Substitutions in a nanobody against an AraC-like ligand binding domain

The target was an AraC-like ligand binding domain-containing protein from Mucilaginibacter, possibly just one domain of it. The site combined several strands with loops near both ends of its chain. All structures and binding outcomes here were predicted computationally, and none was measured in an assay.

Target sequence: MNTLTPFNMTELLHNDHYKIATIELAAGTNMPRHFSDCEGFLIVEKGSALLIYPGQTFELSSGSNLSIPPNEHHLIKVIEDFKAYLVLGNKSSVTFPNLS

Starting nanobody sequence: QVQLQESGGGLEQAGDSLRLSCAASGLTRTTPILGWFRQAPGKEREFVAYIQSFFNSIYYTNSVKGRFTISRDNAKNTVYLQMNSLKPEDTAVYYCARIVGLEASITADAVDYWGQGTQVTVSS

Modelled complex:
Amino acid sequence: MNTLTPFNMTELLHNDHYKIATIELAAGTNMPRHFSDCEGFLIVEKGSALLIYPGQTFELSSGSNLSIPPNEHHLIKVIEDFKAYLVLGNKSSVTFPNLS
Amino acid sequence: QVQLQESGGGLEQAGDSLRLSCAASGLTRTTPILGWFRQAPGKEREFVAYIQSFFNSIYYTNSVKGRFTISRDNAKNTVYLQMNSLKPEDTAVYYCARIVGLEASITADAVDYWGQGTQVTVSS
Repeated sequence: MNTLTPFNMTELLHNDHYKIATIELAAGTNMPRHFSDCEGFLIVEKGSALLIYPGQTFELSSGSNLSIPPNEHHLIKVIEDFKAYLVLGNKSSVTFPNLS
Repeated sequence: QVQLQESGGGLEQAGDSLRLSCAASGLTRTTPILGWFRQAPGKEREFVAYIQSFFNSIYYTNSVKGRFTISRDNAKNTVYLQMNSLKPEDTAVYYCARIVGLEASITADAVDYWGQGTQVTVSS
């Protein structure tokens, strides 16, 4: 049985320098292990989640904001229905190594 | 309402190239995963490629890697499949699809909207 990792993403801006989207994830879902080739910035609007790196876990809640270092694998486990803003460089690529 | 309209299918010889287009409407501001499936006679629809444009995440089924290229023109809401070095086993109806999420294995169950399909026939 295939496991879906549903998320609702809405692009707000994409110019020659950066791109911004909202990401919404339902409670009990995960954003699978991934990494970006450039630094990102995450701003949590509502809900709660765990941002999990090897050897370290950050708790996210409404008002949390943080940079996401490039090339560091992480995943997000959603606790309460989660909405956040993600800022990436306009040419950034995100890789989900376990999906290919 | 989401609509996906494919074009560009045709009859080609092995080794030739062909470019498929999928015009998408009704997507509004969402950035869905768009992709291509194909169905050969007597077979089920199989995944070919997808693109998630915000992440620049692009994936191909193994049999087309290095030969097919998926791309998107955001201004036209159009997704392309450039098919190079065509083989007779590429013969199929090609469907544009909206994929609802990321999976360890991409199947037709992950699709919530299908295009009508465009026939690609490759003779030896």

Numbering runs sequentially along each chain, without an antibody scheme. Initially, the binder's CDR1 lay against target Met9 and Glu11, CDR2 reached across the strands and the C-terminal loop, and CDR3 met target Leu4, Phe7, Phe96 and Leu99. Each round modified the incumbent, meaning the best design so far, and was compared with it.

In round 1, predicted affinity fell sharply following F55N+Y59S in CDR2. Binder Phe55 had sat among target Phe7, Met9, Met31, Val94 and Phe96, while binder Tyr59 hydrogen-bonded to the Phe96 backbone. The variant could not be placed reliably. A polar asparagine in that greasy patch was a plausible cause, though either substitution could have contributed.

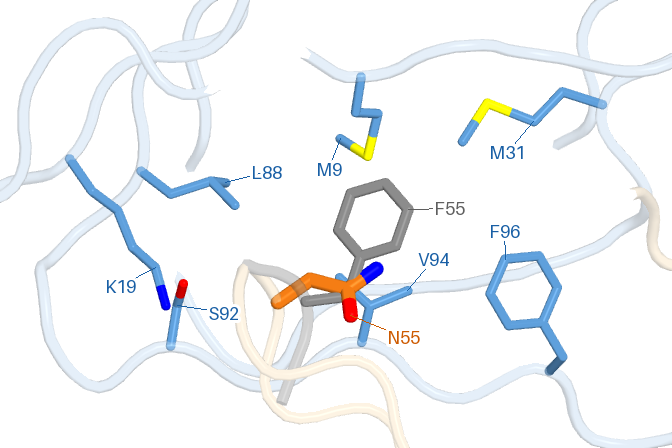
F55N, with the old side chain gray, the new one orange, and target residues including Met9, Val94 and Phe96 blue. These views use one predicted model apiece and draw its polar contacts as dashes; the text counts only contacts that most of the models share.

Round 2's S53M+F54L, also in CDR2, was expected to weaken binding. Binder Ser53 had made no stable contact, but Phe54 had rested against target Met9, Glu11, Lys19, Ile20, Ala21 and Leu88. Leucine may have covered that broad surface less well, although no dependable structure emerged to show it.

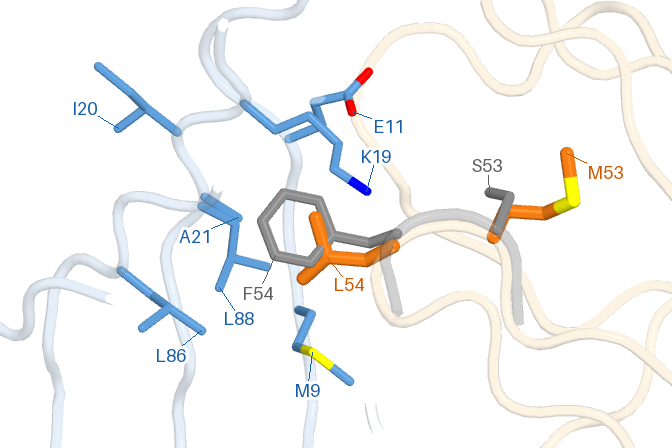
S53M+F54L near target Met9, Lys19, Ala21 and Leu88.

Once L102Y was introduced into CDR3 in round 3, the modelled interaction persisted essentially unaltered. Tyrosine kept leucine's contacts with target Phe7, Phe96 and Leu99 and added Pro32. The extra contact brought no evident benefit, so leucine stayed.

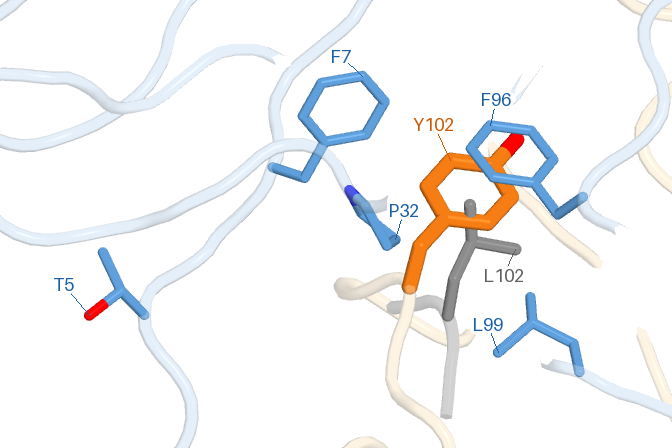
L102Y beside target Phe7, Pro32, Phe96 and Leu99.

When F55V+N56Q was made in round 4, the predicted interaction was undermined. Binder Asn56 had touched target Ser93 and hydrogen-bonded to the Ser92 backbone. The new arrangement was uncertain, but valine may have been too short for the hydrophobic patch, or glutamine too long for that bond.

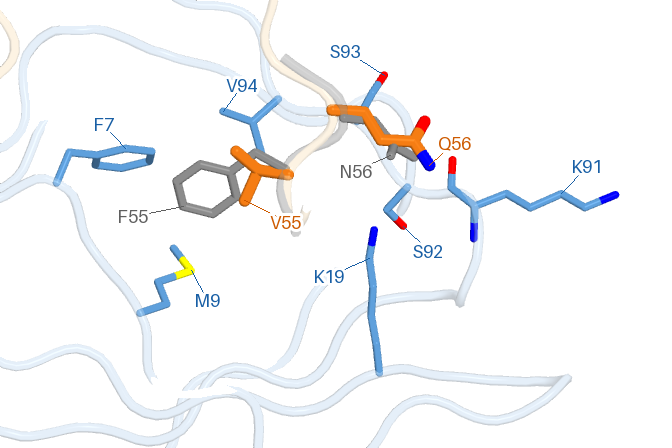
F55V+N56Q with target Met9, Ser92, Ser93 and Val94.

In round 5, S57P in CDR2 seemed to leave computed affinity far lower. Binder Ser57 had hydrogen-bonded to the backbone of target Val94. Proline has neither a hydroxyl nor a backbone NH and restricts the chain's shape, which could explain why no convincing complex was found.

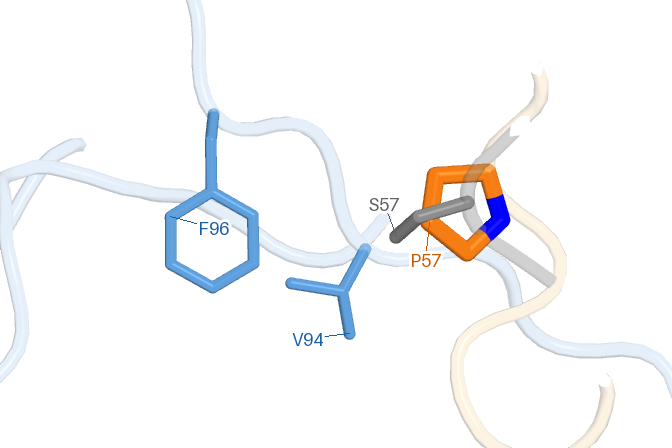
S57P next to target Val94 and Phe96.

Introduced into the incumbent in round 6, L102Q produced no net change in predicted binding and was not kept. Glutamine lay against target Phe7, Phe96 and Leu99, as leucine had. Together with the tyrosine result, this suggested a position tolerant of both size and polarity.

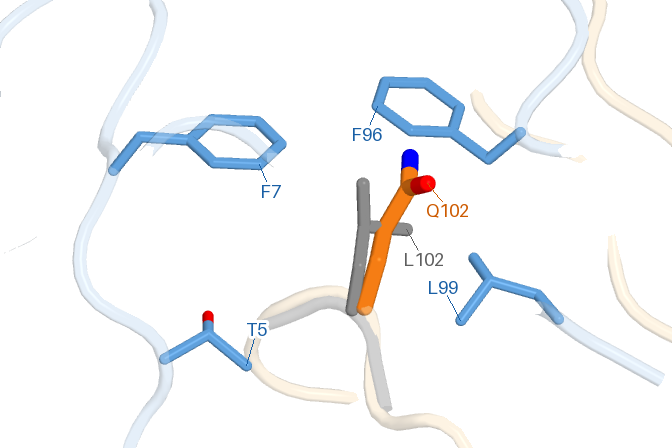
L102Q among target Phe7, Phe96 and Leu99.

In round 7, modelled affinity decreased steeply following F55V+N56W. The original pair had bridged the target's hydrophobic patch and Ser92 to Val94, whereas the variant had no trustworthy placement. The loss exceeded that of F55V+N56Q, hinting that bulky tryptophan suited binder position 56 less than glutamine did.

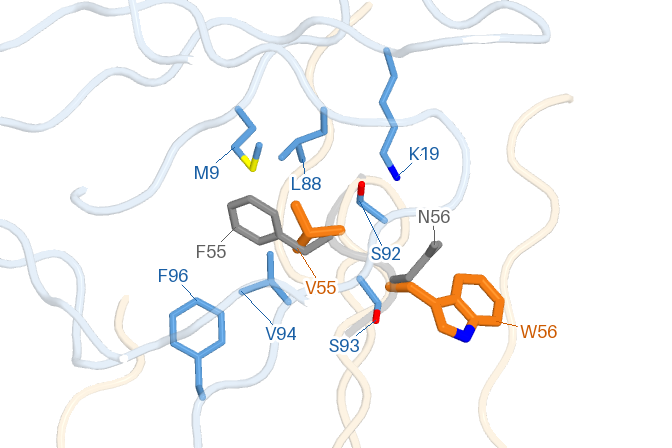
F55V+N56W near target Ser92, Ser93, Val94 and Phe96.

Round 8's F54M+G101P was expected to weaken binding greatly. It removed the well-packed ring of binder Phe54 and stiffened CDR3 where Gly101 had grazed target Thr5. Without a reliable model of the complex or either substitution alone, the two effects could not be separated.

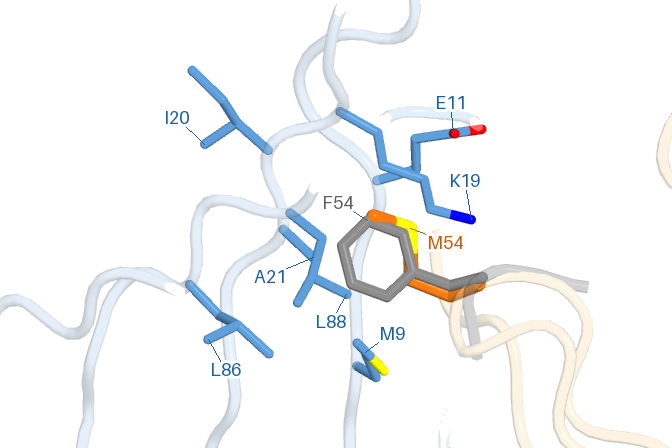
F54M with target Met9, Lys19, Ala21 and Leu88.

Once F55L was introduced in round 9, the predicted interaction strengthened, and this design became the incumbent. Leucine gave up target Met31 but kept Phe7, Met9, Val94 and Phe96, including the backbone hydrogen bond with Val94. Binder Tyr50 gained contact with target Leu99, and binder Asn56 moved its hydrogen bond from target Ser92 to Ser93. A smaller, still hydrophobic side chain perhaps let CDR2 settle better.

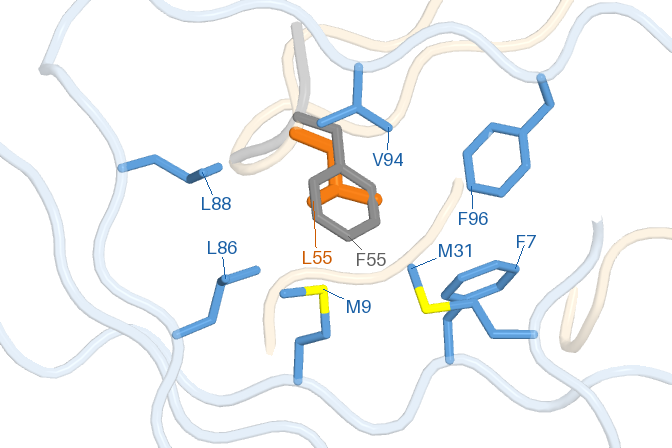
F55L among target Phe7, Met9, Met31, Val94 and Phe96.

With T31I+V100A made in round 10, the modelled interaction was strengthened, and both substitutions were carried forward. In CDR1, Ile31 retained the backbone bond with target Met9 and packed against Thr10 and Glu11. In CDR3, Ala100 still touched target Leu4 and gained a backbone hydrogen bond with Phe7, while binder Ile106 gained one with target Ser100. Trimming valine may have let the backbones approach, but neither substitution was tested alone.

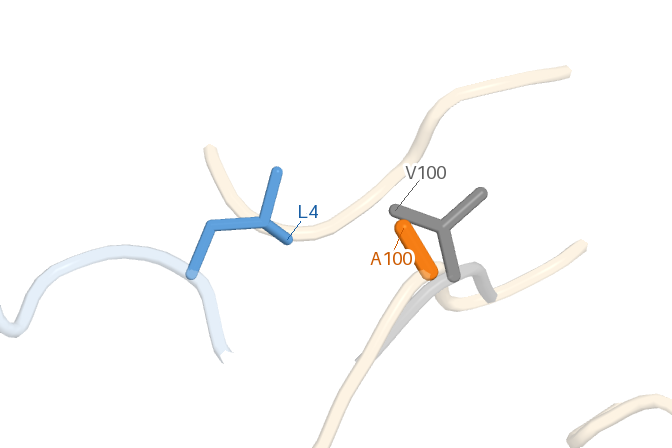
V100A beside target Leu4.

In round 11, G101R+A110L in CDR3 appeared to leave predicted affinity far higher, and the pair joined the incumbent. Where glycine had only brushed target Thr5 and Phe7, arginine hydrogen-bonded to the Thr5 backbone and lay against Phe7 and Thr29. Binder Ala100 also reached target Pro6, though binder Tyr59 lost target Ser100. Binder Leu110, like alanine before it, scarcely met target Leu4. The contacts pointed toward arginine's long chain and hydrogen-bonding ability, but its contribution was not isolated.

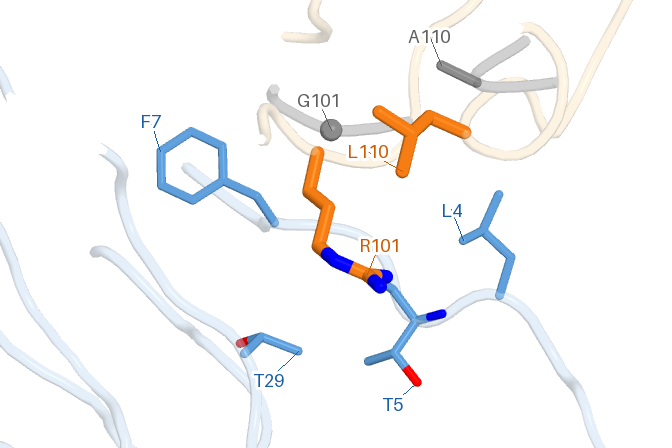
G101R+A110L with target Leu4, Thr5, Phe7 and Thr29.

Put into the incumbent in round 12, the reversion L55F produced a loss in computed binding. The ring added contacts with target Met31 and Phe96, but binder Asn56 switched back from target Ser93 to Ser92, and binder Ala104 lost a hydrogen bond to target Ser100. As in round 9, how the surrounding loops sat seemed to matter more than extra packing.

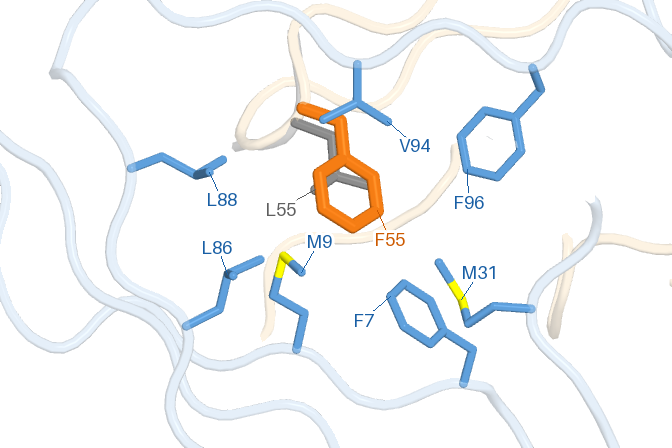
L55F near target Met9, Met31, Val94 and Phe96.

In round 13, predicted affinity decreased following F54L+S105D. Binder Leu54 kept target Met9, Glu11, Ala21 and the hydrogen bond to Lys19, but no longer packed against Lys19, Ile20 or Leu88. In CDR3, Asp105 gained a hydrogen bond to target Ser100, while binder Asn56 again traded target Ser93 for Ser92. Lost ring packing would fit the earlier results at position 54, although each involved a second substitution.

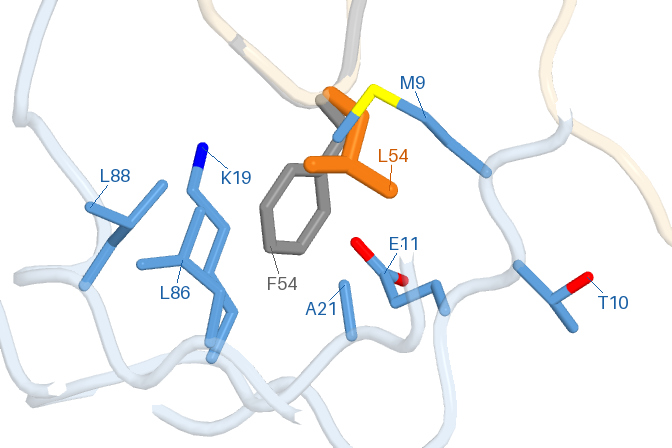
F54L with target Met9, Glu11, Lys19, Ala21 and Leu88.

Round 14's R29K in CDR1 was expected to leave binding about as it was. Arginine had rested on target Thr10, whereas lysine, also positively charged, only skimmed Met9, Thr10 and Glu11. That packing apparently contributed little, and the incumbent stayed.

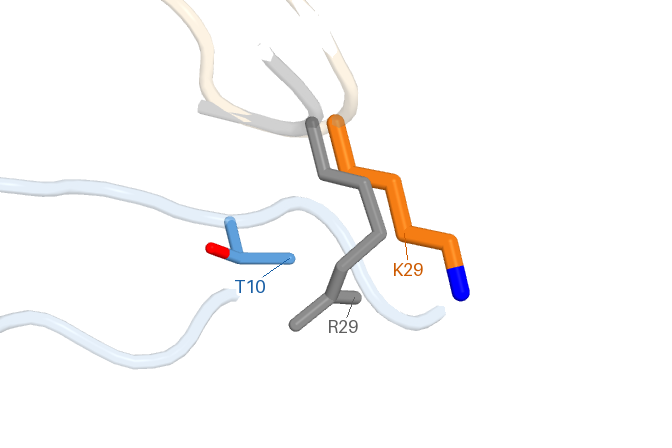
R29K beside target Thr10.

Once R29K+D109T was introduced in round 15, the modelled interaction remained much the same, and neither substitution was kept. Lysine again made only glancing contacts, and threonine in CDR3 lost aspartate's faint touch on target Leu4. Both positions looked peripheral.

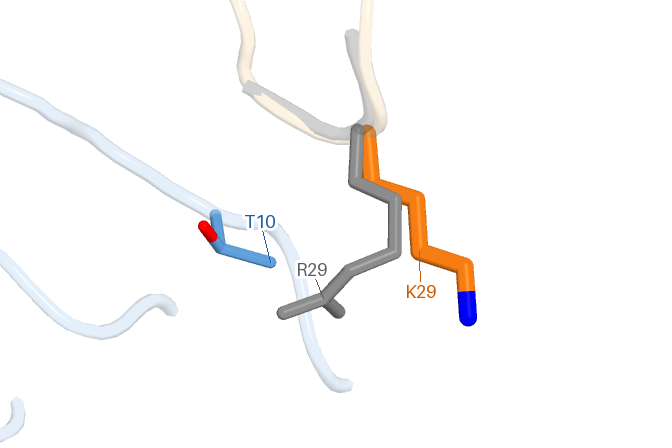
R29K shown with target Thr10.

When L55Y+A100F was made in round 16, the predicted interaction was severely undermined. Binder Tyr55 packed much as phenylalanine had. Binder Phe100 lost alanine's contacts with target Leu4 and Pro6 and its backbone bond with Phe7, and neighbouring Arg101 lost its hold on target Thr5 and Phe7. Bulk at position 100 probably pushed CDR3 away, though tyrosine may have added to the cost.

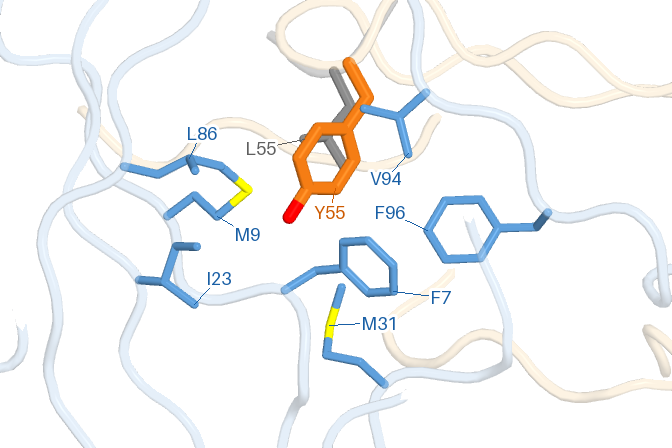
L55Y among target Phe7, Met9, Met31, Val94 and Phe96.

The best design overall came from round 11. It carried T31I+F55L+V100A+G101R+A110L and had a confidently modelled interface, with predicted binding far better than at the start.

Final sequence: QVQLQESGGGLEQAGDSLRLSCAASGLTRTIPILGWFRQAPGKEREFVAYIQSFLNSIYYTNSVKGRFTISRDNAKNTVYLQMNSLKPEDTAVYYCARIARLEASITADLVDYWGQGTQVTVSS

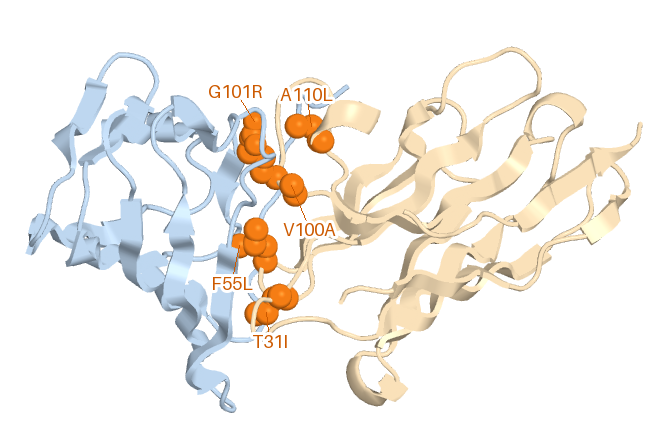
The whole final complex, with the target pale blue, the binder pale orange and side chains that differ from the start as orange spheres.

For this target, the predictions favored hydrophobic packing framed by hydrogen bonds to the target's backbone. In the binder's CDR2, that meant aromatic Phe54 across the strands, medium-sized aliphatic Leu55 against target Met9 and Val94, and small polar Asn56 and Ser57 along target Ser93 and Val94. Binder Tyr50, Tyr59 and Ile106 gathered around target Leu99. The favored design also had hydrophobic Ile31 by target Glu11, small Ala100 bonded to the backbone of target Phe7, and long Arg101 reaching target Thr5 and Thr29, although each arrived as half of a pair.

Binder positions 29, 102 and 109 tolerated what was tried. The predictions disfavored proline at 57 and phenylalanine in place of leucine at 55. On the weaker evidence of paired substitutions, they also argued against losing the ring at 54, short or polar residues at 55, bulk at 56 or 100, and proline at 101.